Mutations at the interface of an antibody with a DUF7718 domain

The target is a DUF7718 domain-containing protein from a Chloroflexota bacterium, and the sequence shown may be a single domain of it. The binder is an antibody Fv, numbered sequentially along each chain.

Target: MTETTYIIDLTPGGENRYRHHHVLEKNKLVEFRLQYEAYLDGKWHAVARYDSFHGFAHRDVMHPDGTETKTVFQNWDYHQVLTFGERDLKQNWVTYRRAYERELNQWKQRRKDKR

Starting design: VH: QVQLQESGPGLVKPSETLSLTCTVSGGSVDGPFLVWGWIRQPPGKGLEWIGSILGGEITSYNPSLKSRVTISVDTSKNQFSLKMNSMTAADTAVYYCARGGEPSPRRGLVFSLLQFGYWGQGTLVTVSS VL: QSALTQPPSVSGAPGQRVAISCTGSSANIGPLGLVHWYQQLPRTAPKLLIYGNKNRPSGVPDRFSGSQSGTSASLVITGLQPEDEADYFCQSHDSSINSVVFGTGTKVTVL

Predicted structure:
């Protein structure tokens, strides 16, 4: 059983990072978790994640209100989804960040208006 | 608006290879969460999934057809294609290309990439001597 | 063999309610299953009617609804109209064979 974990800074400023975790058992991928994280408002936010939690491969898009949008990969094995997800997060994190920031600003405005 | 159009021969001889192309317009074939699929329907019968490709690279095929099917994407022509070897009379059907993936953004929902929201008009392929 | 069973036909008068069952197994409609429904008008391509068990794409009337319970799914048409006369197919993913599977199809007849 081989476990691999690492983090990559996606920008020199250290405000965007890719987190990677996977487990091999006899050269077969049995578990993975890939995550794009953004530093916003003095803390790290999980923004998008690919993982094998619950025994199937899926992507979660996180929202500032604590909800998630989940997409399942039913036809593709863990290795295919890990490779696809790593490329998606490394290449498209700006799109994920911008969407999350828009929602975060709207969510903060709703809280401010309630005060 | 995304539109799909099948093209290829309407008649194929037994044992030959079927080659079909689907031309995509009103959108790119190269979308990150788009699934491009081929589904067939024998005359007067139900639907059979042939296979799909995600992101232009990740394929999955119907196990009963897998040994003789290849799906590929040509981003330069904005097309995807189906090749099916060793055709027999049982393969006579209307062949559809389709686009799946990309759920509507709704919070808290679970989406599949395998719902096919866009279909070509279909092309009849007859396998006959 | 199809993994999803549907009644061959159902019928109703205009304005009535019809229901179409889609019966499968834990491998395709169980707790992790996502069922999609298609309407196929005569000599046309299928049209996505319901996705993810219960969601309607834009442009699908709210008289179409879907549900899933156990290893079965259901499509309900209320206020049946003449243009609803078509074939209807359910679809899911079967994890035991790793394949997209369609139901056997149901012809809806409007009397």
């Amino acid at each position: 059983m081989t476990e691999t974990t690492y983090i990559i800074d996606l920008t020199p400023g250290g405000e965007n990072r890719y987190r990677h975790h996977h487990v091999l058992e006899k050269n077969k991928l049995v578990e993975f978790r890939l995550q794009y994280e953004a530093y916003l408002d003095g803390k790290w936010h999980a923004v998008a994640r690919y993982d094998s939690f619950h025994g199937f491969a899926h992507r979660d898009v996180m929202h500032p209100d604590g909800t998630e949008t989940k997409t399942v990969f039913q036809n593709w094995d863990y290795h295919q989804v890990l490779t696809f997800g790593e490329r998606d997060l490394k290449q498209n994190w700006v799109t994920y960040r911008r969407a999350y920031e828009r929602e975060l600003n709207q969510w903060k405005q709703r809280r401010k208006d309630k005060r | 608006q995304v539109q799909l159009q099948e093209s290829g021969p309407g008649l194929v001889k037994p044992s030959e290879t079927l080659s079909l192309t689907c031309t995509v317009s009103g959108g790119s074939v190269d979308g990150p969460f788009l699934v491009w699929g081929w589904i067939r329907q024998p005359p007067g019968k139900g639907l059979e999934w042939i296979g799909s490709i995600l992101g232009g690279e990740i394929t999955s095929y119907n196990p009963s057809l897998k040994s003789r099917v290849t799906i590929s994407v040509d981003t330069s022509k904005n097309q995807f294609s189906l090749k099916m070897n060793s055709m027999t009379a049982a393969d006579t059907a209307v062949y559809y290309c389709a686009r799946g993936g990309e759920p509507s953004p709704r919070r808290g929902l679970v989406f599949s990439l395998l719902q096919f929201g866009y279909w070509g008009q279909g092309t009849l392929v007859t396998v006959s001597s | 063999q199809s993994a999803l069973t549907q009644p061959p036909s159902v019928s109703g008068a205009p304005g009535q309610r019809v229901a179409i069952s889609c019966t499968g197994s834990s491998a395709n409609i169980g707790p992790l299953g996502l069922v999609h429904w298609y309407q196929q008008l005569p000599r046309t391509a299928p049209k996505l009617l319901i996705y993810g068990n219960k969601n309607r794409p834009s442009g699908v009337p709210d008289r179409f609804s879907g549900s899933q319970s156990g290893t079965s799914a259901s499509l309900v048409i209320t206020g049946l109209q003449p243009e609803d006369e078509a074939d209807y197919f359910c679809q899911s993913h079967d994890s035991s064979i790793n394949s997209v599977v369609f139901g056997t199809g149901t012809k809806v007849t409007v009397l």

The site runs from a target strand (T67 to V72), through a loop (F73 to W76), to a helix bearing Q80, F84, R87 and D88. Heavy CDR-H3 pairs with the strand, CDR-H1 and CDR-H2 cover the helix and nearby aromatic residues, and the light chain meets the loop. All structures and effects on binding are computed, not measured. Each mutant is compared with the template, the best design up to that point.

The first mutant is heavy P32F + light P31R. Heavy P32, in CDR-H1, only grazes target F84 and N92, and light P31, in CDR-L1, has no steady contact. The predicted verdict is an improved binder, and this mutant becomes the template. Heavy F32 lies against target F84, R87 and D88, while light R31 just reaches target F56. Light L32 also gains a backbone hydrogen bond to target Q74, and heavy W49 loses contact with target N75. Better coverage of the helix by the ring is a plausible cause, but neither mutation is tested alone.

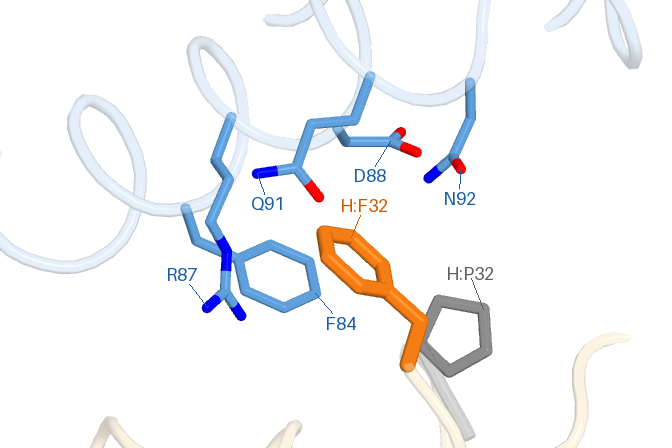
Heavy P32F with target F84, R87, D88, Q91 and N92, showing the old side chain in gray, the new one in orange and target residues in blue. Here and below, any dashes link polar atoms that lie close in one sampled model; the discussion ignores those that don't recur across predictions.

Heavy R107P replaces a CDR-H3 arginine that rests on target H63 and forms salt bridges with target D65 and E103, close to the like charge of target R110. The mutation is likely neutral for predicted binding, and the template stays. Proline keeps only the H63 contact. Relief from repulsion may offset the lost salt bridges, or these may contribute little.

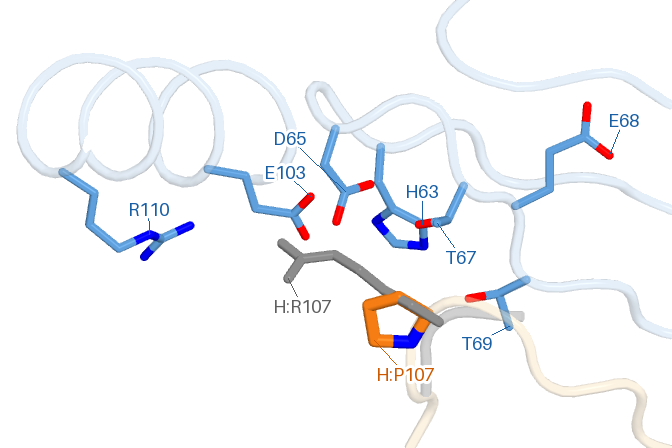
Heavy R107P with target H63, D65, E103 and R110 among the residues drawn.

Heavy P105A alters a CDR-H3 proline in marginal contact with target T69. The mutant is predicted to bind about as well as the template and is not retained. Alanine makes no steady contact, which suggests that neither this touch nor the rigidity of proline matters much here.

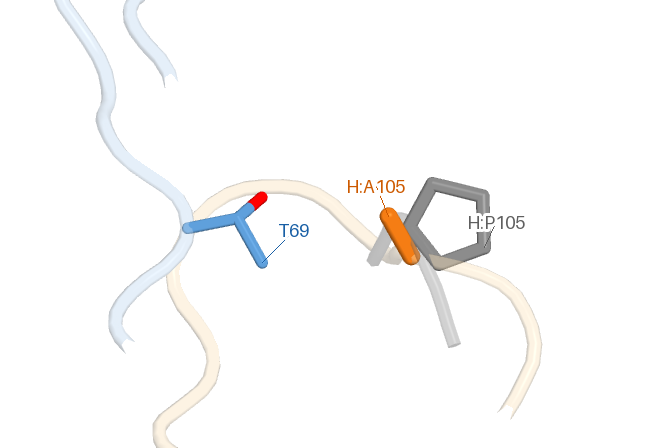
Heavy P105A with target T69.

Heavy L114Y changes a CDR-H3 leucine that lies against target N75 and W76. Under this mutation, predicted binding is far worse, and the template stands. Tyrosine keeps both contacts and adds a hydrogen bond to N75, which light N98 now also engages. However, heavy T59 loses its backbone hydrogen bond to target Q80. The larger ring may crowd the target loop and disturb the seating of CDR-H2.

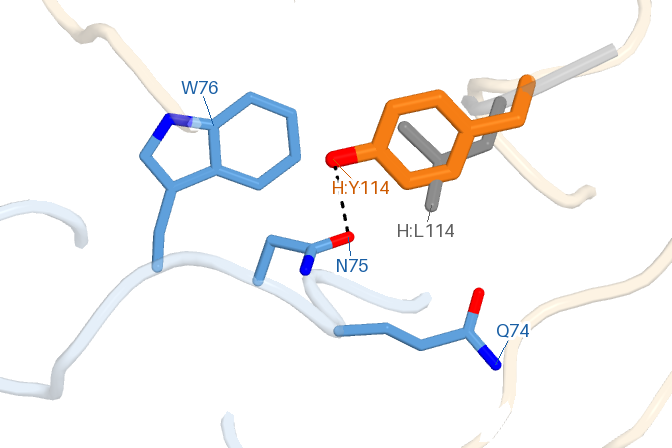
Heavy L114Y with target Q74, N75 and W76.

The next mutant is heavy L54V + heavy R106F. Heavy L54, in CDR-H2, sits against target F73, W76 and F84, and the backbone of heavy R106, in CDR-H3, hydrogen bonds to target T69. The predicted verdict is an impaired binder, so both mutations are dropped. Valine reaches only W76, and phenylalanine rests on T69 without the bond. Light N98 gains a hydrogen bond to target N75, but three others disappear: heavy I58 to target W76, heavy T59 to target Q80, and heavy S60 to target N75. A loosened CDR-H2 could explain the result, although this mutant cannot separate the two mutations.

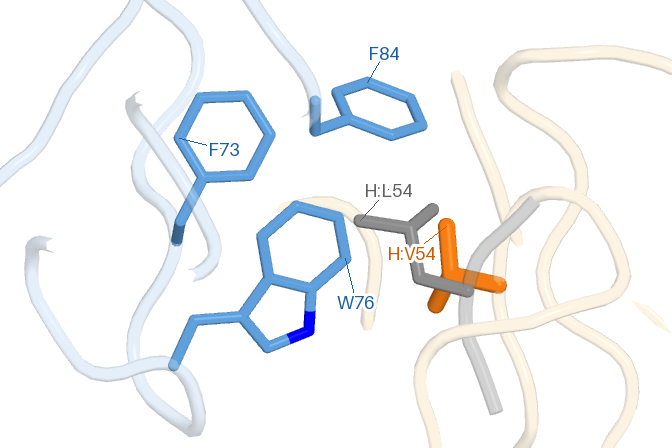
Heavy L54V with target F73, W76 and F84.

Heavy G55D adds a side chain where CDR-H2 only brushes target F84 and R87. The mutation is predicted to be detrimental to binding and is discarded. Aspartate contacts F84 and forms a salt bridge with R87. Meanwhile, heavy F32 loses target R87, and heavy F33 trades target D88 for T71 and F73. The new side chain may displace these CDR-H1 rings, or the turn may need the flexibility of glycine.

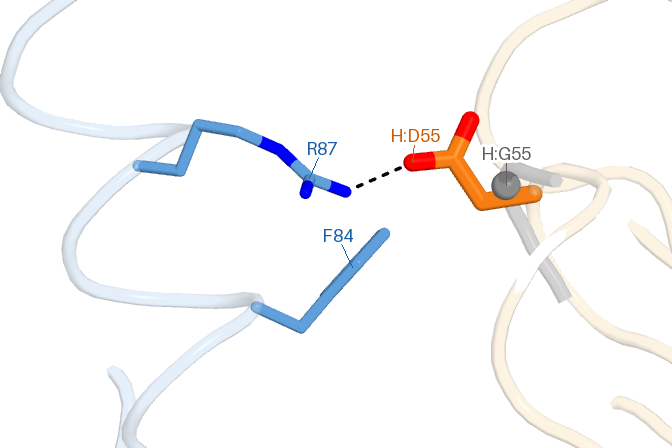
Heavy G55D with target F84 and R87.

Heavy L54M puts an unbranched side chain in place of the leucine that contacts target F73, W76 and F84. The mutant is predicted to bind worse, and the template is kept. Methionine reaches all three rings, and light N98 gains contact with target N75. Yet the backbone bonds from heavy I58 and T59 are lost, as is the contact of heavy S60 with target W76. Reaching the rings is apparently not enough, and the shape of leucine may be what positions the neighboring backbone.

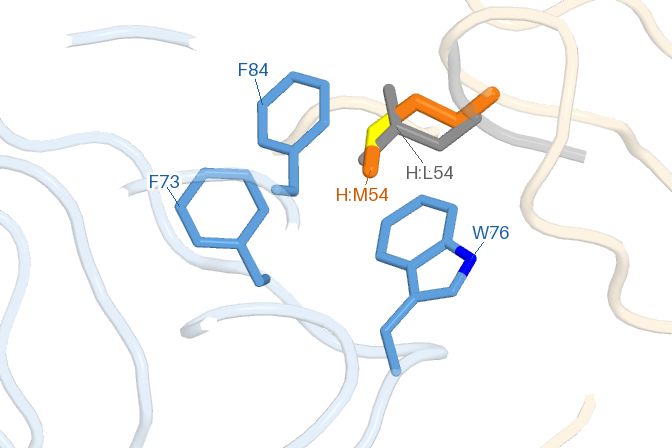
Heavy L54M with target F73, W76 and F84.

Heavy L113R replaces a CDR-H3 leucine nestled against target T71, F73 and W76. Under this mutation, modelled binding is much worse, and the template is unchanged. Arginine keeps only T71 and lies near the positive charge of target R59. Heavy F111 also loses its contact with target T69 and its backbone bond to target K70. Lost hydrophobic contact and charge repulsion probably combine to disrupt the strand pairing.

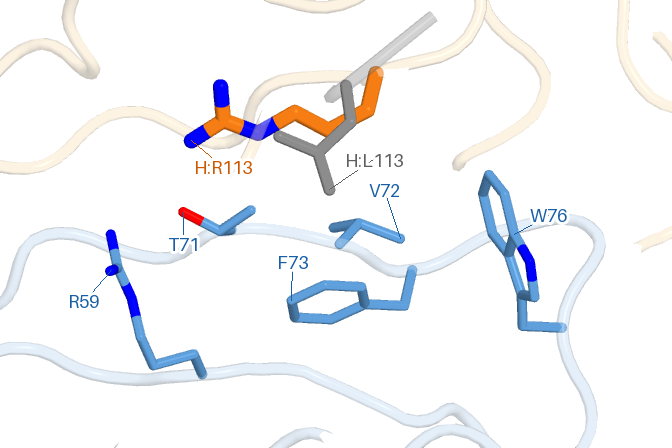
Heavy L113R with target R59, T71, V72, F73 and W76.

Heavy L54V, now alone, shortens the leucine that spans target F73, W76 and F84. The predicted verdict is an impaired binder, which is not retained. Valine contacts W76 and F84 but misses F73. Light N98 again bonds to target N75, and heavy I58, T59 and S60 lose the same hydrogen bonds as in the double mutant. L54V is therefore sufficient for those losses, while the effect of heavy R106F alone remains unknown.

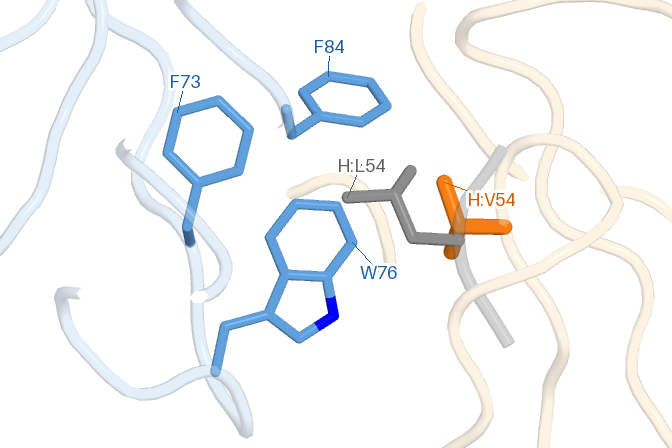
Heavy L54V as a single mutation, with target F73, W76 and F84.

Heavy L54I exchanges the leucine on those three target rings for its isomer. The mutation is expected to be detrimental to binding, and leucine stays. Isoleucine contacts only target W76, and although light N98 touches target N75, the same three CDR-H2 hydrogen bonds are lost. Because size and hydrophobicity are essentially unchanged, side-chain shape is the likely cause.

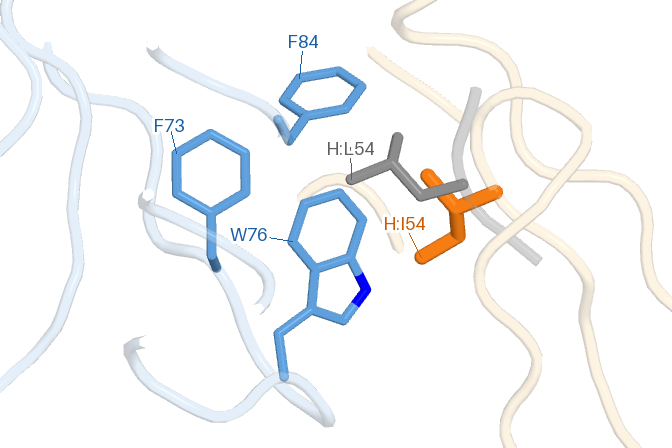
Heavy L54I with target F73, W76 and F84.

Heavy L54T places a small polar residue where leucine meets the same aromatic cluster. The mutant is predicted to bind worse and is set aside. Threonine also reaches only target W76, and the three hydrogen bonds are again lost as light N98 engages target N75. All four replacements at this position break the backbone bonds to target W76 and Q80, suggesting that leucine holds CDR-H2 in register.

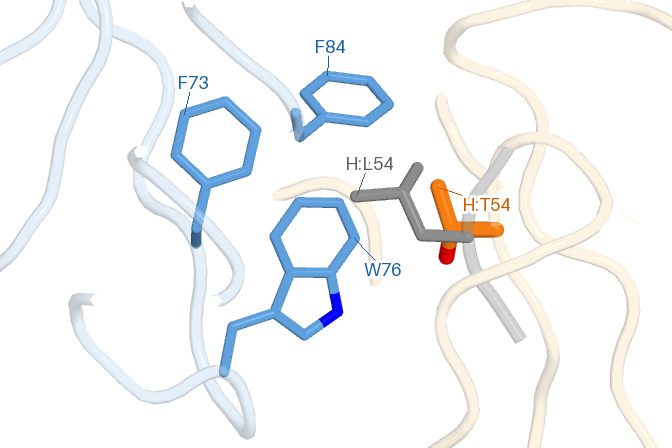
Heavy L54T with target F73, W76 and F84.

Heavy L114D substitutes a short acidic residue for the leucine against target N75 and W76. Under this mutation, predicted binding is better, and the mutant becomes the template. Aspartate only grazes N75, and light L32 exchanges its backbone bond to target Q74 for close contact with that residue. These contacts do not explain the gain. Together with the tyrosine result, it suggests that less bulk or greater polarity suits this position.

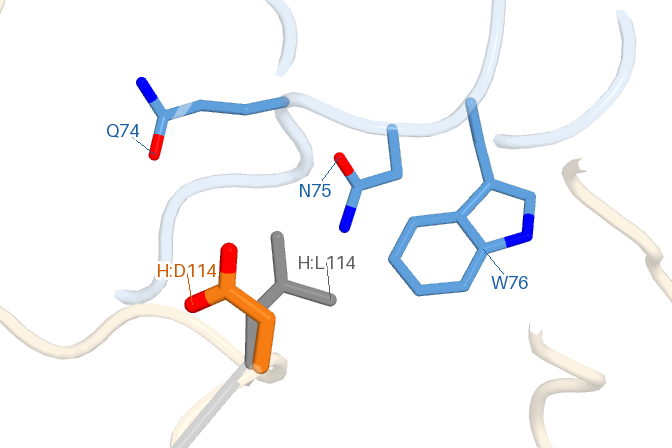
Heavy L114D with target Q74, N75 and W76.

Heavy I58F enlarges a CDR-H2 residue that contacts target W76, Q80 and F84 and bonds to W76 through its backbone. The predicted verdict is an improved binder, which is carried forward as the template. Phenylalanine keeps the backbone bond and lies against target Q80, T83 and F84, giving up side-chain contact with W76. Its flat ring probably covers the helix face more effectively.

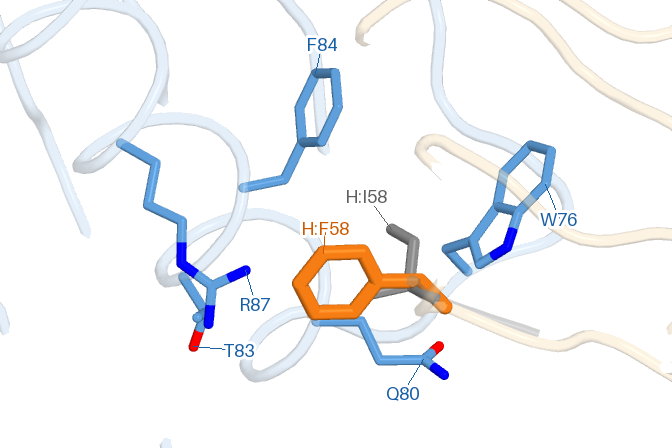
Heavy I58F with target W76, Q80, T83, F84 and R87.

Light V100L lengthens a CDR-L3 residue in slight contact with target N75. The mutation is likely neutral for predicted binding and is not adopted. Leucine sits more closely against N75, but added hydrocarbon presumably gains little from a polar amide.

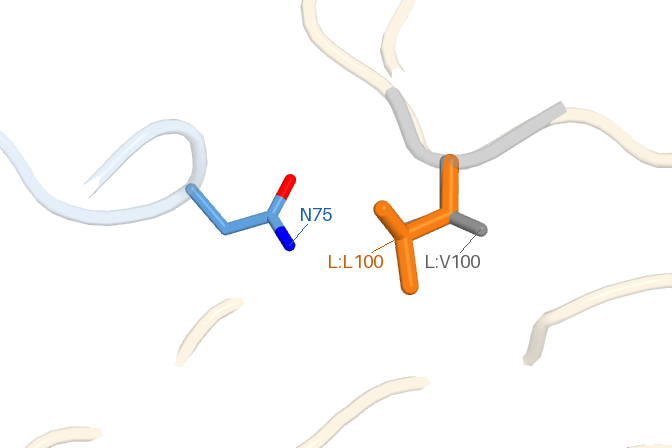
Light V100L with target N75.

Heavy V110T introduces a hydroxyl at a CDR-H3 position resting on target K70. The mutant is predicted to bind about as well, so the template remains. Threonine has nearly the shape of valine and keeps the contact. This stretch pairs with the target through its backbone, which may explain the tolerance.

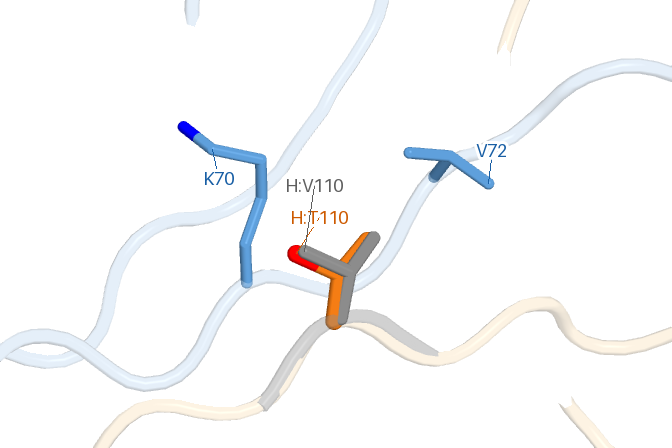
Heavy V110T with target K70 and V72.

Light G33R adds a long basic side chain at a CDR-L1 position with no steady target contact. Under this mutation, predicted binding is essentially unaffected, and the template is kept. Arginine skims target F56 and Q74. Elsewhere, heavy R107 loses close contact with target H63 and E103 and its salt bridge to target D65. As with heavy R107P, those interactions appear to carry little weight.

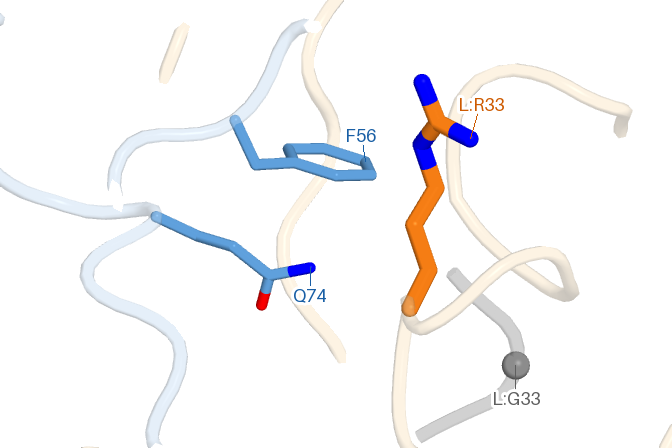
Light G33R with target F56 and Q74.

The best design overall carries heavy P32F + heavy I58F + heavy L114D + light P31R. It is predicted to bind far better than the starting design, and its interface is modelled with confidence.

Final design: VH: QVQLQESGPGLVKPSETLSLTCTVSGGSVDGFFLVWGWIRQPPGKGLEWIGSILGGEFTSYNPSLKSRVTISVDTSKNQFSLKMNSMTAADTAVYYCARGGEPSPRRGLVFSLDQFGYWGQGTLVTVSS VL: QSALTQPPSVSGAPGQRVAISCTGSSANIGRLGLVHWYQQLPRTAPKLLIYGNKNRPSGVPDRFSGSQSGTSASLVITGLQPEDEADYFCQSHDSSINSVVFGTGTKVTVL

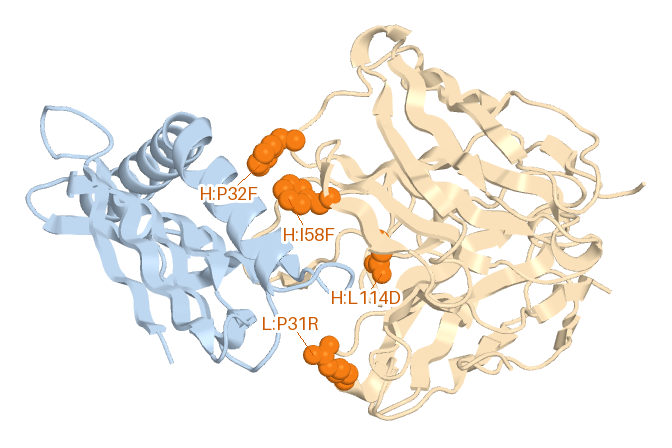
The whole final complex, with the target in pale blue, the binder in pale orange and side chains that differ from the start as orange spheres.

The predictions favor a binder that covers target F73, W76 and F84 with well-fitted hydrophobic residues while preserving backbone hydrogen bonds on either side. Leucine is preferred at heavy 54 and 113. Phenylalanine suits the helix face at heavy 58, and possibly at heavy 32, where it is tested only alongside light P31R. The bonds to preserve join heavy 58 and 59 to target W76 and Q80, and heavy 108, 109 and 111 to target E68, K70 and V72. Glycine is favored over aspartate at heavy 55, and aspartate over leucine at heavy 114. Heavy 105, 107 and 110 and light 33 and 100 tolerate the substitutions tested.

The predictions disfavor even conservative changes at heavy 54, a positive charge at heavy 113 near target R59, and a bulky ring at heavy 114. A new salt bridge or hydrogen bond is not expected to help when it comes at the cost of the existing fit.